Designing a nanobody against UPF0250 protein MESMUL_06280

This site asks a binder to cover exposed aromatic and aliphatic side chains, spread across a helix and neighbouring strands, while accommodating the charged and polar groups among them. The target is UPF0250 protein MESMUL_06280 from Sutterellaceae, possibly a single domain of it. Every structure and binding outcome here is computed, not measured.

Target sequence: MASSDSEKLLKFPSLFPIKVVGVAREGFTSEIHACVLDLVPDFDPESLENRLSSKGNYQSVTVRVIAQSQEHLDQIYLALNKIDGVKFIL

Starting nanobody: QVQLQESGGGLVEAGGSLRLSCLGSGLTSSIYAMGWFRQAPGKEREFVASIILSIDLTNYADSVKGRFTISRDNAKNTVYLQMSSLKPEDTAVYYCAGFFNVDNPVWGQGTQVTVSS

This is the structural model for those sequences.
């Protein structure tokens, strides 16, 4: 009896490592943090990773969020994409 | 697990078009985002295009906006990159990547695109 029953689908709640890449500017990280806190009240700000590109023109900010549902995850992506200077989100 | 395979690369004259495909196999329903990246010899891998699968939210590198389009066909487990108005600086190996709630994305093996002047 092998219980290899369930295919691995997106499960909720679950932790998602969302990478936000955009033009480096003062306030970029804090706006992402505020956006995430509004949608994910239990977000751990110490989990936030911030990196500048070697040329300094771009920032990559990774937020690890516990999304409660597909709809919640979608809301987070849509909100983050509206932040000024965002180039892409993964 | 999940495996990705790119196809559609080749040699094309400047101004031409190519369509790249990224075929997924395995538990592809666990992927929430897909992207295209490229790497020219001696350069770092760079972002080209991405799509958030549940909402079709797309993003493009500035260098390809208006020339490249990412799309998907869920029935075929395939993501496409339609490239037009190709330039010699688009010459690179193109990789697709799948992102899911684990530490590392899954990468394809890459497909070569060469644009001659």
């Amino acid at each position: 009896m092998a219980s290899s029953d369930s295919e691995k689908l997106l499960k909720f709640p679950s932790l998602f490592p969302i990478k936000v890449v955009g033009v480096a500017r003062e306030g970029f990280t804090s706006e992402i943090h505020a956006c995430v806190l509004d949608l994910v009240p239990d977000f751990d700000p110490e989990s936030l990773e911030n990196r500048l590109s070697s040329k300094g023109n771009y920032q990559s900010v990774t937020v690890r969020v516990i999304a409660q549902s597909q709809e919640h995850l979608d809301q987070i992506y849509l909100a983050l994409n509206k932040i000024d200077g965002v180039k892409f989100i993964l | 697990q999940v495996q990705l395979q790119e196809s559609g690369g080749g040699l094309v004259e400047a101004g031409g078009s190519l369509r790249l495909s990224c075929l997924g196999s395995g538990l592809t329903s666990s992927i929430y985002a897909m992207g295209w990246f490229r790497q020219a010899p001696g350069k770092e891998r760079e972002f080209v295009a991405s799509i958030i699968l549940s909402i079709d939210l797309t993003n493009y590198a500035d260098s390809v906006k208006g020339r490249f389009t990412i799309s998907r066909d869920n029935a075929k487990n395939t993501v496409y990159l339609q490239m037009s108005s190709l330039k010699p600086e688009d010459t690179a190996v193109y990789y697709c990547a799948g992102f899911f709630n684990v530490d590392n994305p899954v990468w394809g093996q890459g497909t070569q695109v060469t644009v001659s002047s």

Numbering is sequential along each chain, not an antibody scheme. All substitutions are in the binder, and each candidate is built on and compared with the incumbent, the best design so far.

1. Serine 30 to valine and alanine 33 to isoleucine, both in CDR1, give a far better predicted binder. Ala33 has no steady contact, whereas Ile33 reaches target Tyr77 and Leu90, and binder Tyr32 gains target Leu73. Val30, like the serine, only grazes the target. Filling a hydrophobic gap at 33 is the likely reason, though it is not tested alone. This candidate becomes the incumbent.

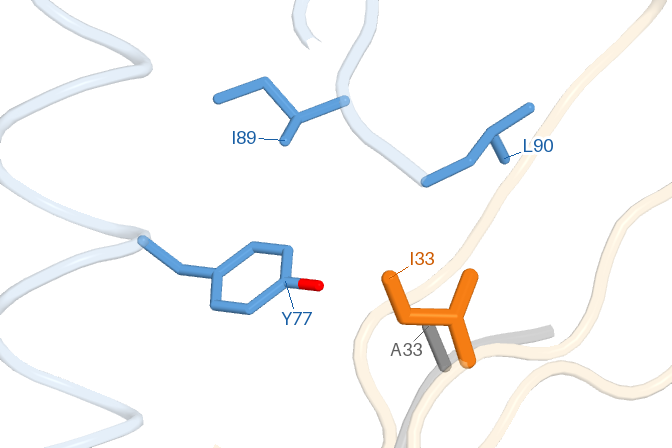
Alanine 33 to isoleucine beside target Tyr77, Ile89 and Leu90, with the old side chain gray, the new one orange and the target blue. Only one of the repeated predictions is pictured each time, with dashes for its possible hydrogen bonds; a bond that most other predictions lack is treated as absent in the text.

2. With valine 30 to leucine, isoleucine 33 to aspartate and phenylalanine 100 to isoleucine, the predicted effect is negative. Leu30 settles against target Leu10, and position 100 in CDR3 stays peripheral. Asp33 keeps target Leu90 but loses Tyr77, and a carboxylate probably suits these greasy neighbours poorly.

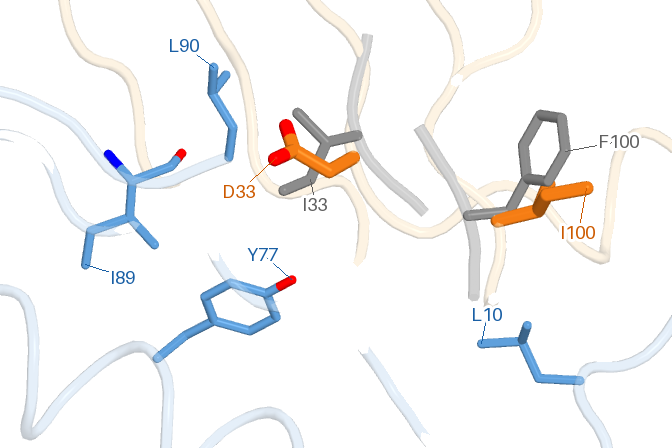
Isoleucine 33 to aspartate and phenylalanine 100 to isoleucine, with target Leu10, Tyr77, Ile89 and Leu90.

3. Leucine 27 to glutamine, isoleucine 55 to proline and leucine 57 to tyrosine rank far lower. In the incumbent, Leu27 touches target Leu9, while CDR2 residues Ile55 and Leu57 cover target Asp74, Leu78 and Asn81. The candidate has no reliable pose, so the loss cannot be traced.

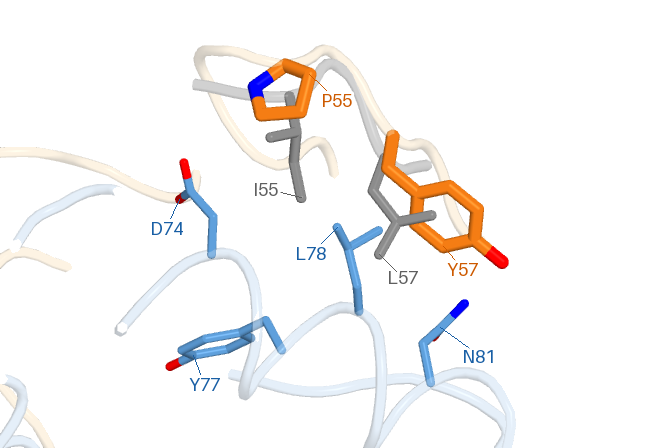
Leucine 57 to tyrosine and isoleucine 55 to proline, overlaid on the earlier pose near target Asp74, Tyr77, Leu78 and Asn81.

4. Leucine 27 to phenylalanine, tyrosine 32 to methionine and isoleucine 33 to phenylalanine are predicted to be very damaging. Phe27 loses target Leu9. Met32 preserves the tyrosine's packing but not its hydrogen bond to target Asp74, and Phe33 loses target Tyr77. The binder shifts, and its Asn101 leaves target Ser14 and Phe16. A ring may fit poorly at 33.

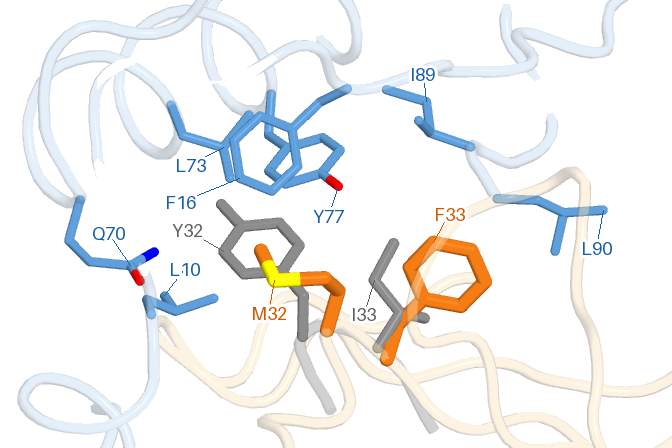
Tyrosine 32 to methionine and isoleucine 33 to phenylalanine, with target residues including Leu10, Leu73, Tyr77 and Leu90.

5. Valine 30 to isoleucine, isoleucine 33 to arginine and aspartate 103 to tyrosine make a much poorer predicted binder. No dependable pose emerges. Plausible costs are a charge beside target Tyr77 and Leu90, and removal of the salt bridge from Asp103, in CDR3, to target Arg64.

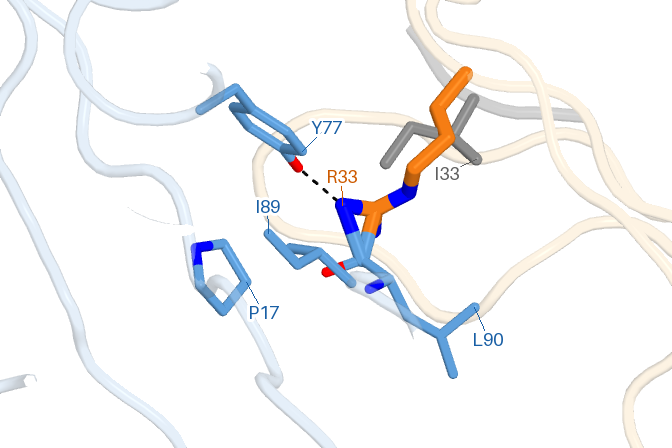
Isoleucine 33 to arginine, with target Pro17, Tyr77, Ile89 and Leu90.

6. Threonine 28 to valine, isoleucine 33 to leucine and aspartate 103 to glutamate are predicted to be tolerated. Leu33 holds both target Tyr77 and Leu90, and Glu103 retains the salt bridge to target Arg64, so the chemistry is conserved. New contacts, including Val28 with target Met1, bring no clear gain, and the incumbent stays.

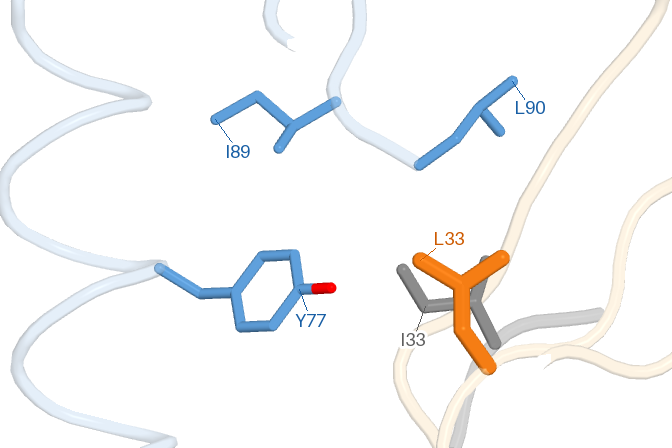
Isoleucine 33 to leucine, with target Tyr77, Ile89 and Leu90.

7. For valine 30 to tryptophan with isoleucine 33 to methionine, the predicted effect is strongly negative. Trp30 lies against target Lys11 instead of skimming Leu9 and Leu10. Met33 keeps target Leu90 but trades Tyr77 for Ile89, suggesting that shape matters here as well as hydrophobicity.

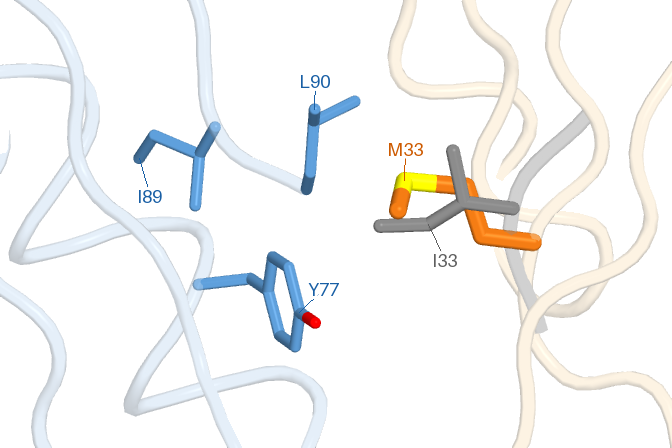
Isoleucine 33 to methionine, with target Tyr77, Ile89 and Leu90.

8. Tyrosine 32 to tryptophan, serine 50 to aspartate and isoleucine 55 to phenylalanine are predicted to be very harmful. The model cannot place this candidate confidently. Larger rings might crowd the target helix that Tyr32 and Ile55 rest on, and Asp50 brings a charge near target Phe88.

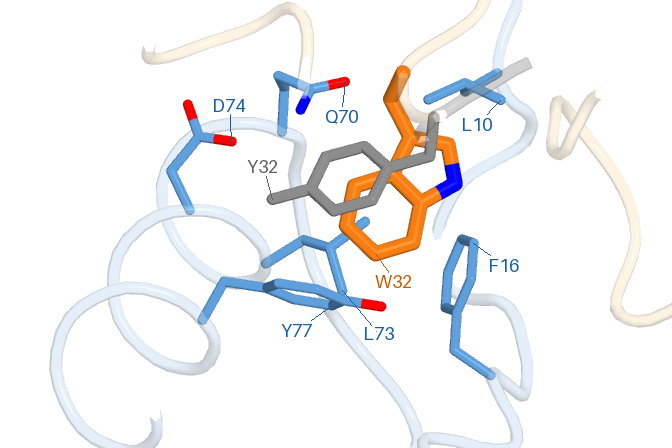
Tyrosine 32 to tryptophan, with target residues including Phe16, Leu73, Asp74 and Tyr77.

9. Leucine 53 to asparagine, isoleucine 55 to proline and asparagine 59 to glutamine, all in CDR2, rank lower. Position 53 makes no steady contact either way. Pro55 gives up target Asp74 and Leu78, while the longer Gln59 hydrogen-bonds to the backbone of target Ile89 instead of to Asn81. The pose moves, and weaker contact with the helix may explain the decline.

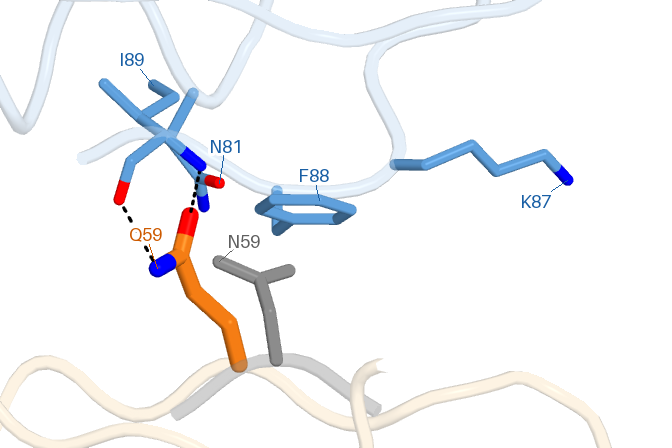
Asparagine 59 to glutamine, with target Asn81, Lys87, Phe88 and Ile89.

10. Serine 50 to tyrosine, isoleucine 52 to valine and serine 54 to glutamine yield a far poorer predicted binder. The incumbent's Ser50 brushes target Phe88, its Ile52 leans on target Tyr77, and its Ser54 hydrogen-bonds to target Asp74. Without a trustworthy new pose, the contacts cannot say which substitution matters.

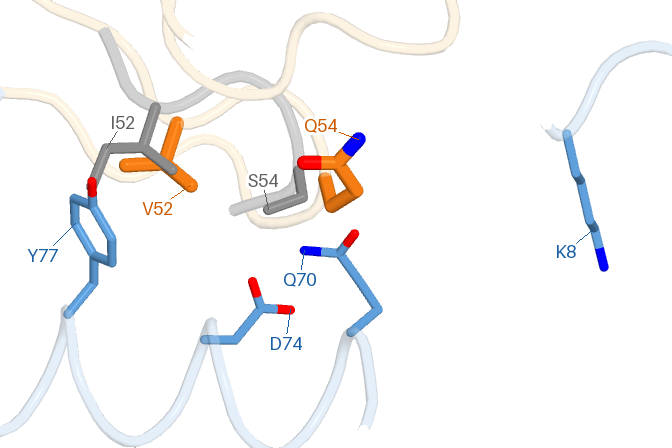
Serine 54 to glutamine and isoleucine 52 to valine, with target Lys8, Gln70, Asp74 and Tyr77.

11. Serine 29 to arginine, tyrosine 32 to histidine and isoleucine 33 to leucine are predicted to be harmless, leaving the incumbent in place. Arg29 rests on target Leu9. His32 stays against target Leu73 and Tyr77, exchanges Leu10 for Phe16, and hydrogen-bonds to Tyr77 instead of Asp74. Leu33 again spans target Tyr77 and Leu90.

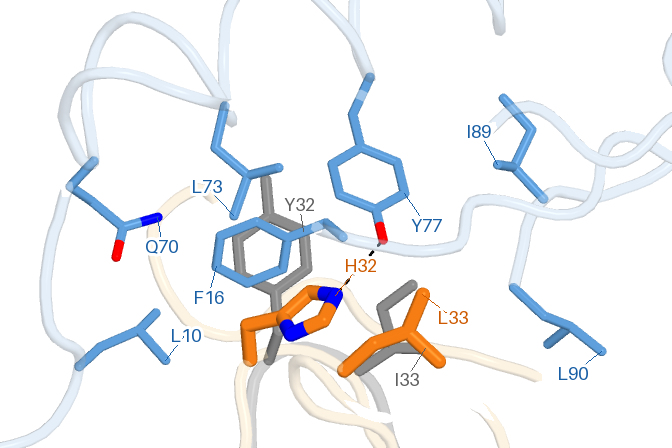
Tyrosine 32 to histidine and isoleucine 33 to leucine, with target residues including Phe16, Leu73, Tyr77 and Leu90.

12. Valine 30 to leucine, serine 54 to asparagine and valine 102 to alanine are predicted to be advantageous. Leu30 lies along target Lys8, Leu9 and Leu10, and Asn54 adds packing to the hydrogen bond with target Asp74. Where Val102 only grazes target Pro17, Ala102 forms a backbone-to-backbone hydrogen bond with it and also meets Ile18 and Lys19. The pose shifts, and the smaller side chain may let CDR3 approach the strand. All three substitutions pass into the new incumbent.

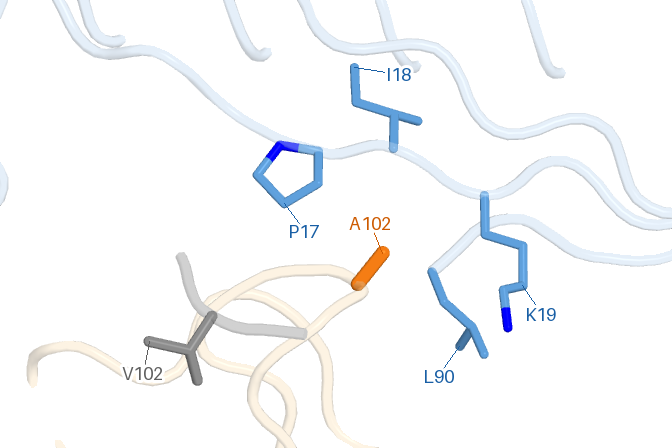
Valine 102 to alanine, with the old binder overlaid on the new pose beside target Pro17, Ile18, Lys19 and Leu90.

13. Leucine 57 to glutamate with aspartate 103 to asparagine ranks far lower. Leu57 packs against target Asn81, whereas Glu57 hydrogen-bonds to it and sits against hydrophobic Leu78, perhaps at a cost in lost solvation. Neutral Asn103 keeps target Pro17 but forfeits the salt bridge to Arg64.

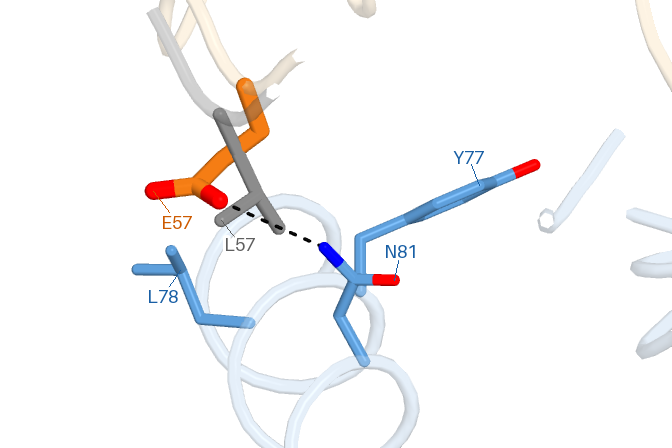
Leucine 57 to glutamate, with target Tyr77, Leu78 and Asn81.

14. Tyrosine 32 to leucine, asparagine 59 to lysine and aspartate 103 to asparagine are predicted to be tolerated, and the incumbent remains. Lys59 preserves the hydrogen bond to target Asn81. Leu32 leaves the target helix for Leu10 while keeping Phe16, and the shifted pose lacks both the salt bridge at 103 and the backbone bond at 102. The contacts do not explain why this costs so little, but the result points towards Glu57 as the previous candidate's main problem.

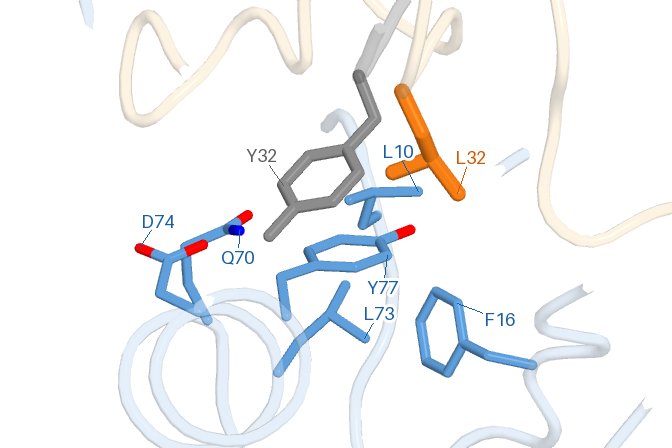
Tyrosine 32 to leucine, with target residues including Leu10, Phe16, Leu73 and Tyr77.

15. Isoleucine 33 to leucine, leucine 57 to proline and aspartate 103 to valine are predicted to be highly damaging. This time Leu33 misses target Tyr77. Pro57 touches target Leu78 instead of Asn81, Val103 cannot pair with target Arg64, and Ala102 loses packing on target Pro17 and Ile18. Since Leu33 appears in tolerated candidates, its companions are the likelier cause.

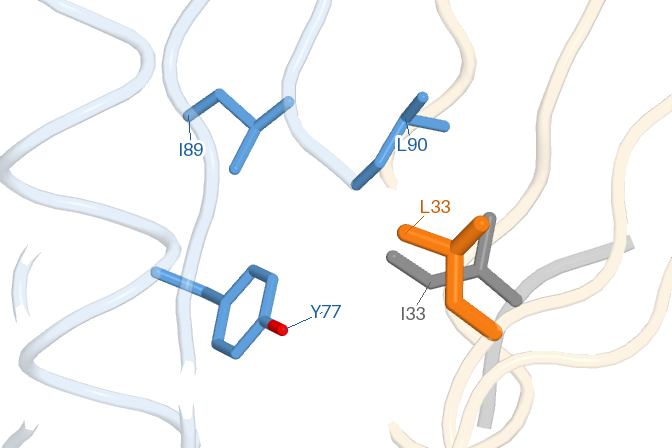
Isoleucine 33 to leucine, with target Tyr77, Ile89 and Leu90.

16. Serine 50 to tryptophan, asparagine 54 to histidine and phenylalanine 100 to tyrosine rank much lower. His54 abandons target Asp74 for Gln70, and Tyr100 remains marginal. Trp50 presses on target Phe88, while binder Asn59 loses target Asn81, Lys87 and Phe88, possibly displaced by the bulky ring.

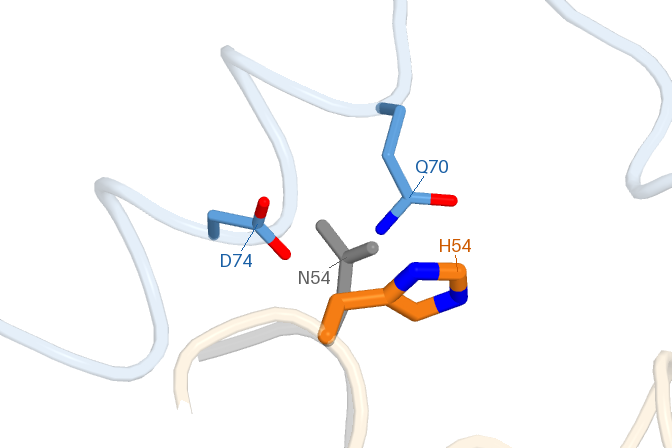
Asparagine 54 to histidine, with target Gln70 and Asp74.

The best design is candidate 12, a far better predicted binder than the start, with a confidently modelled interface. It carries Leu30, Ile33, Asn54 and Ala102.

Final sequence: QVQLQESGGGLVEAGGSLRLSCLGSGLTSLIYIMGWFRQAPGKEREFVASIILNIDLTNYADSVKGRFTISRDNAKNTVYLQMSSLKPEDTAVYYCAGFFNADNPVWGQGTQVTVSS

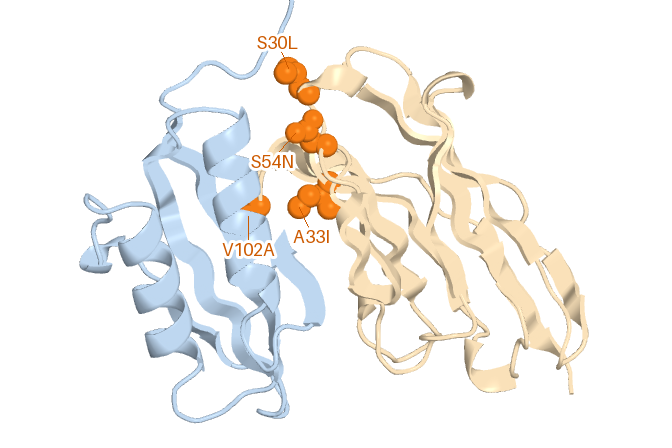
The final complex, with the target pale blue, the binder pale orange and side chains that differ from the start as orange spheres.

Substitutions always come in groups, so individual preferences are inferences. The predictions favor isoleucine, or sometimes leucine, at binder position 33, bridging target Tyr77 and Leu90. They also favor leucine at 30 along the target's N-terminal loop and a small residue at 102 against its Pro17 strand. Along the target helix, they favor hydrophobic residues at binder 52, 55 and 57, with serine or asparagine at 54 to hydrogen-bond to target Asp74.

Binder Tyr32, Asn59 and Asp103 contribute contacts but appear replaceable in some combinations. Binder Phe47, Asp62 and Phe99, which meet target Phe88, Lys87 and Leu90 respectively, are never varied. The predictions argue against charge at 33 or 57, proline at 55 or 57, and large rings at 30, 33 or 50.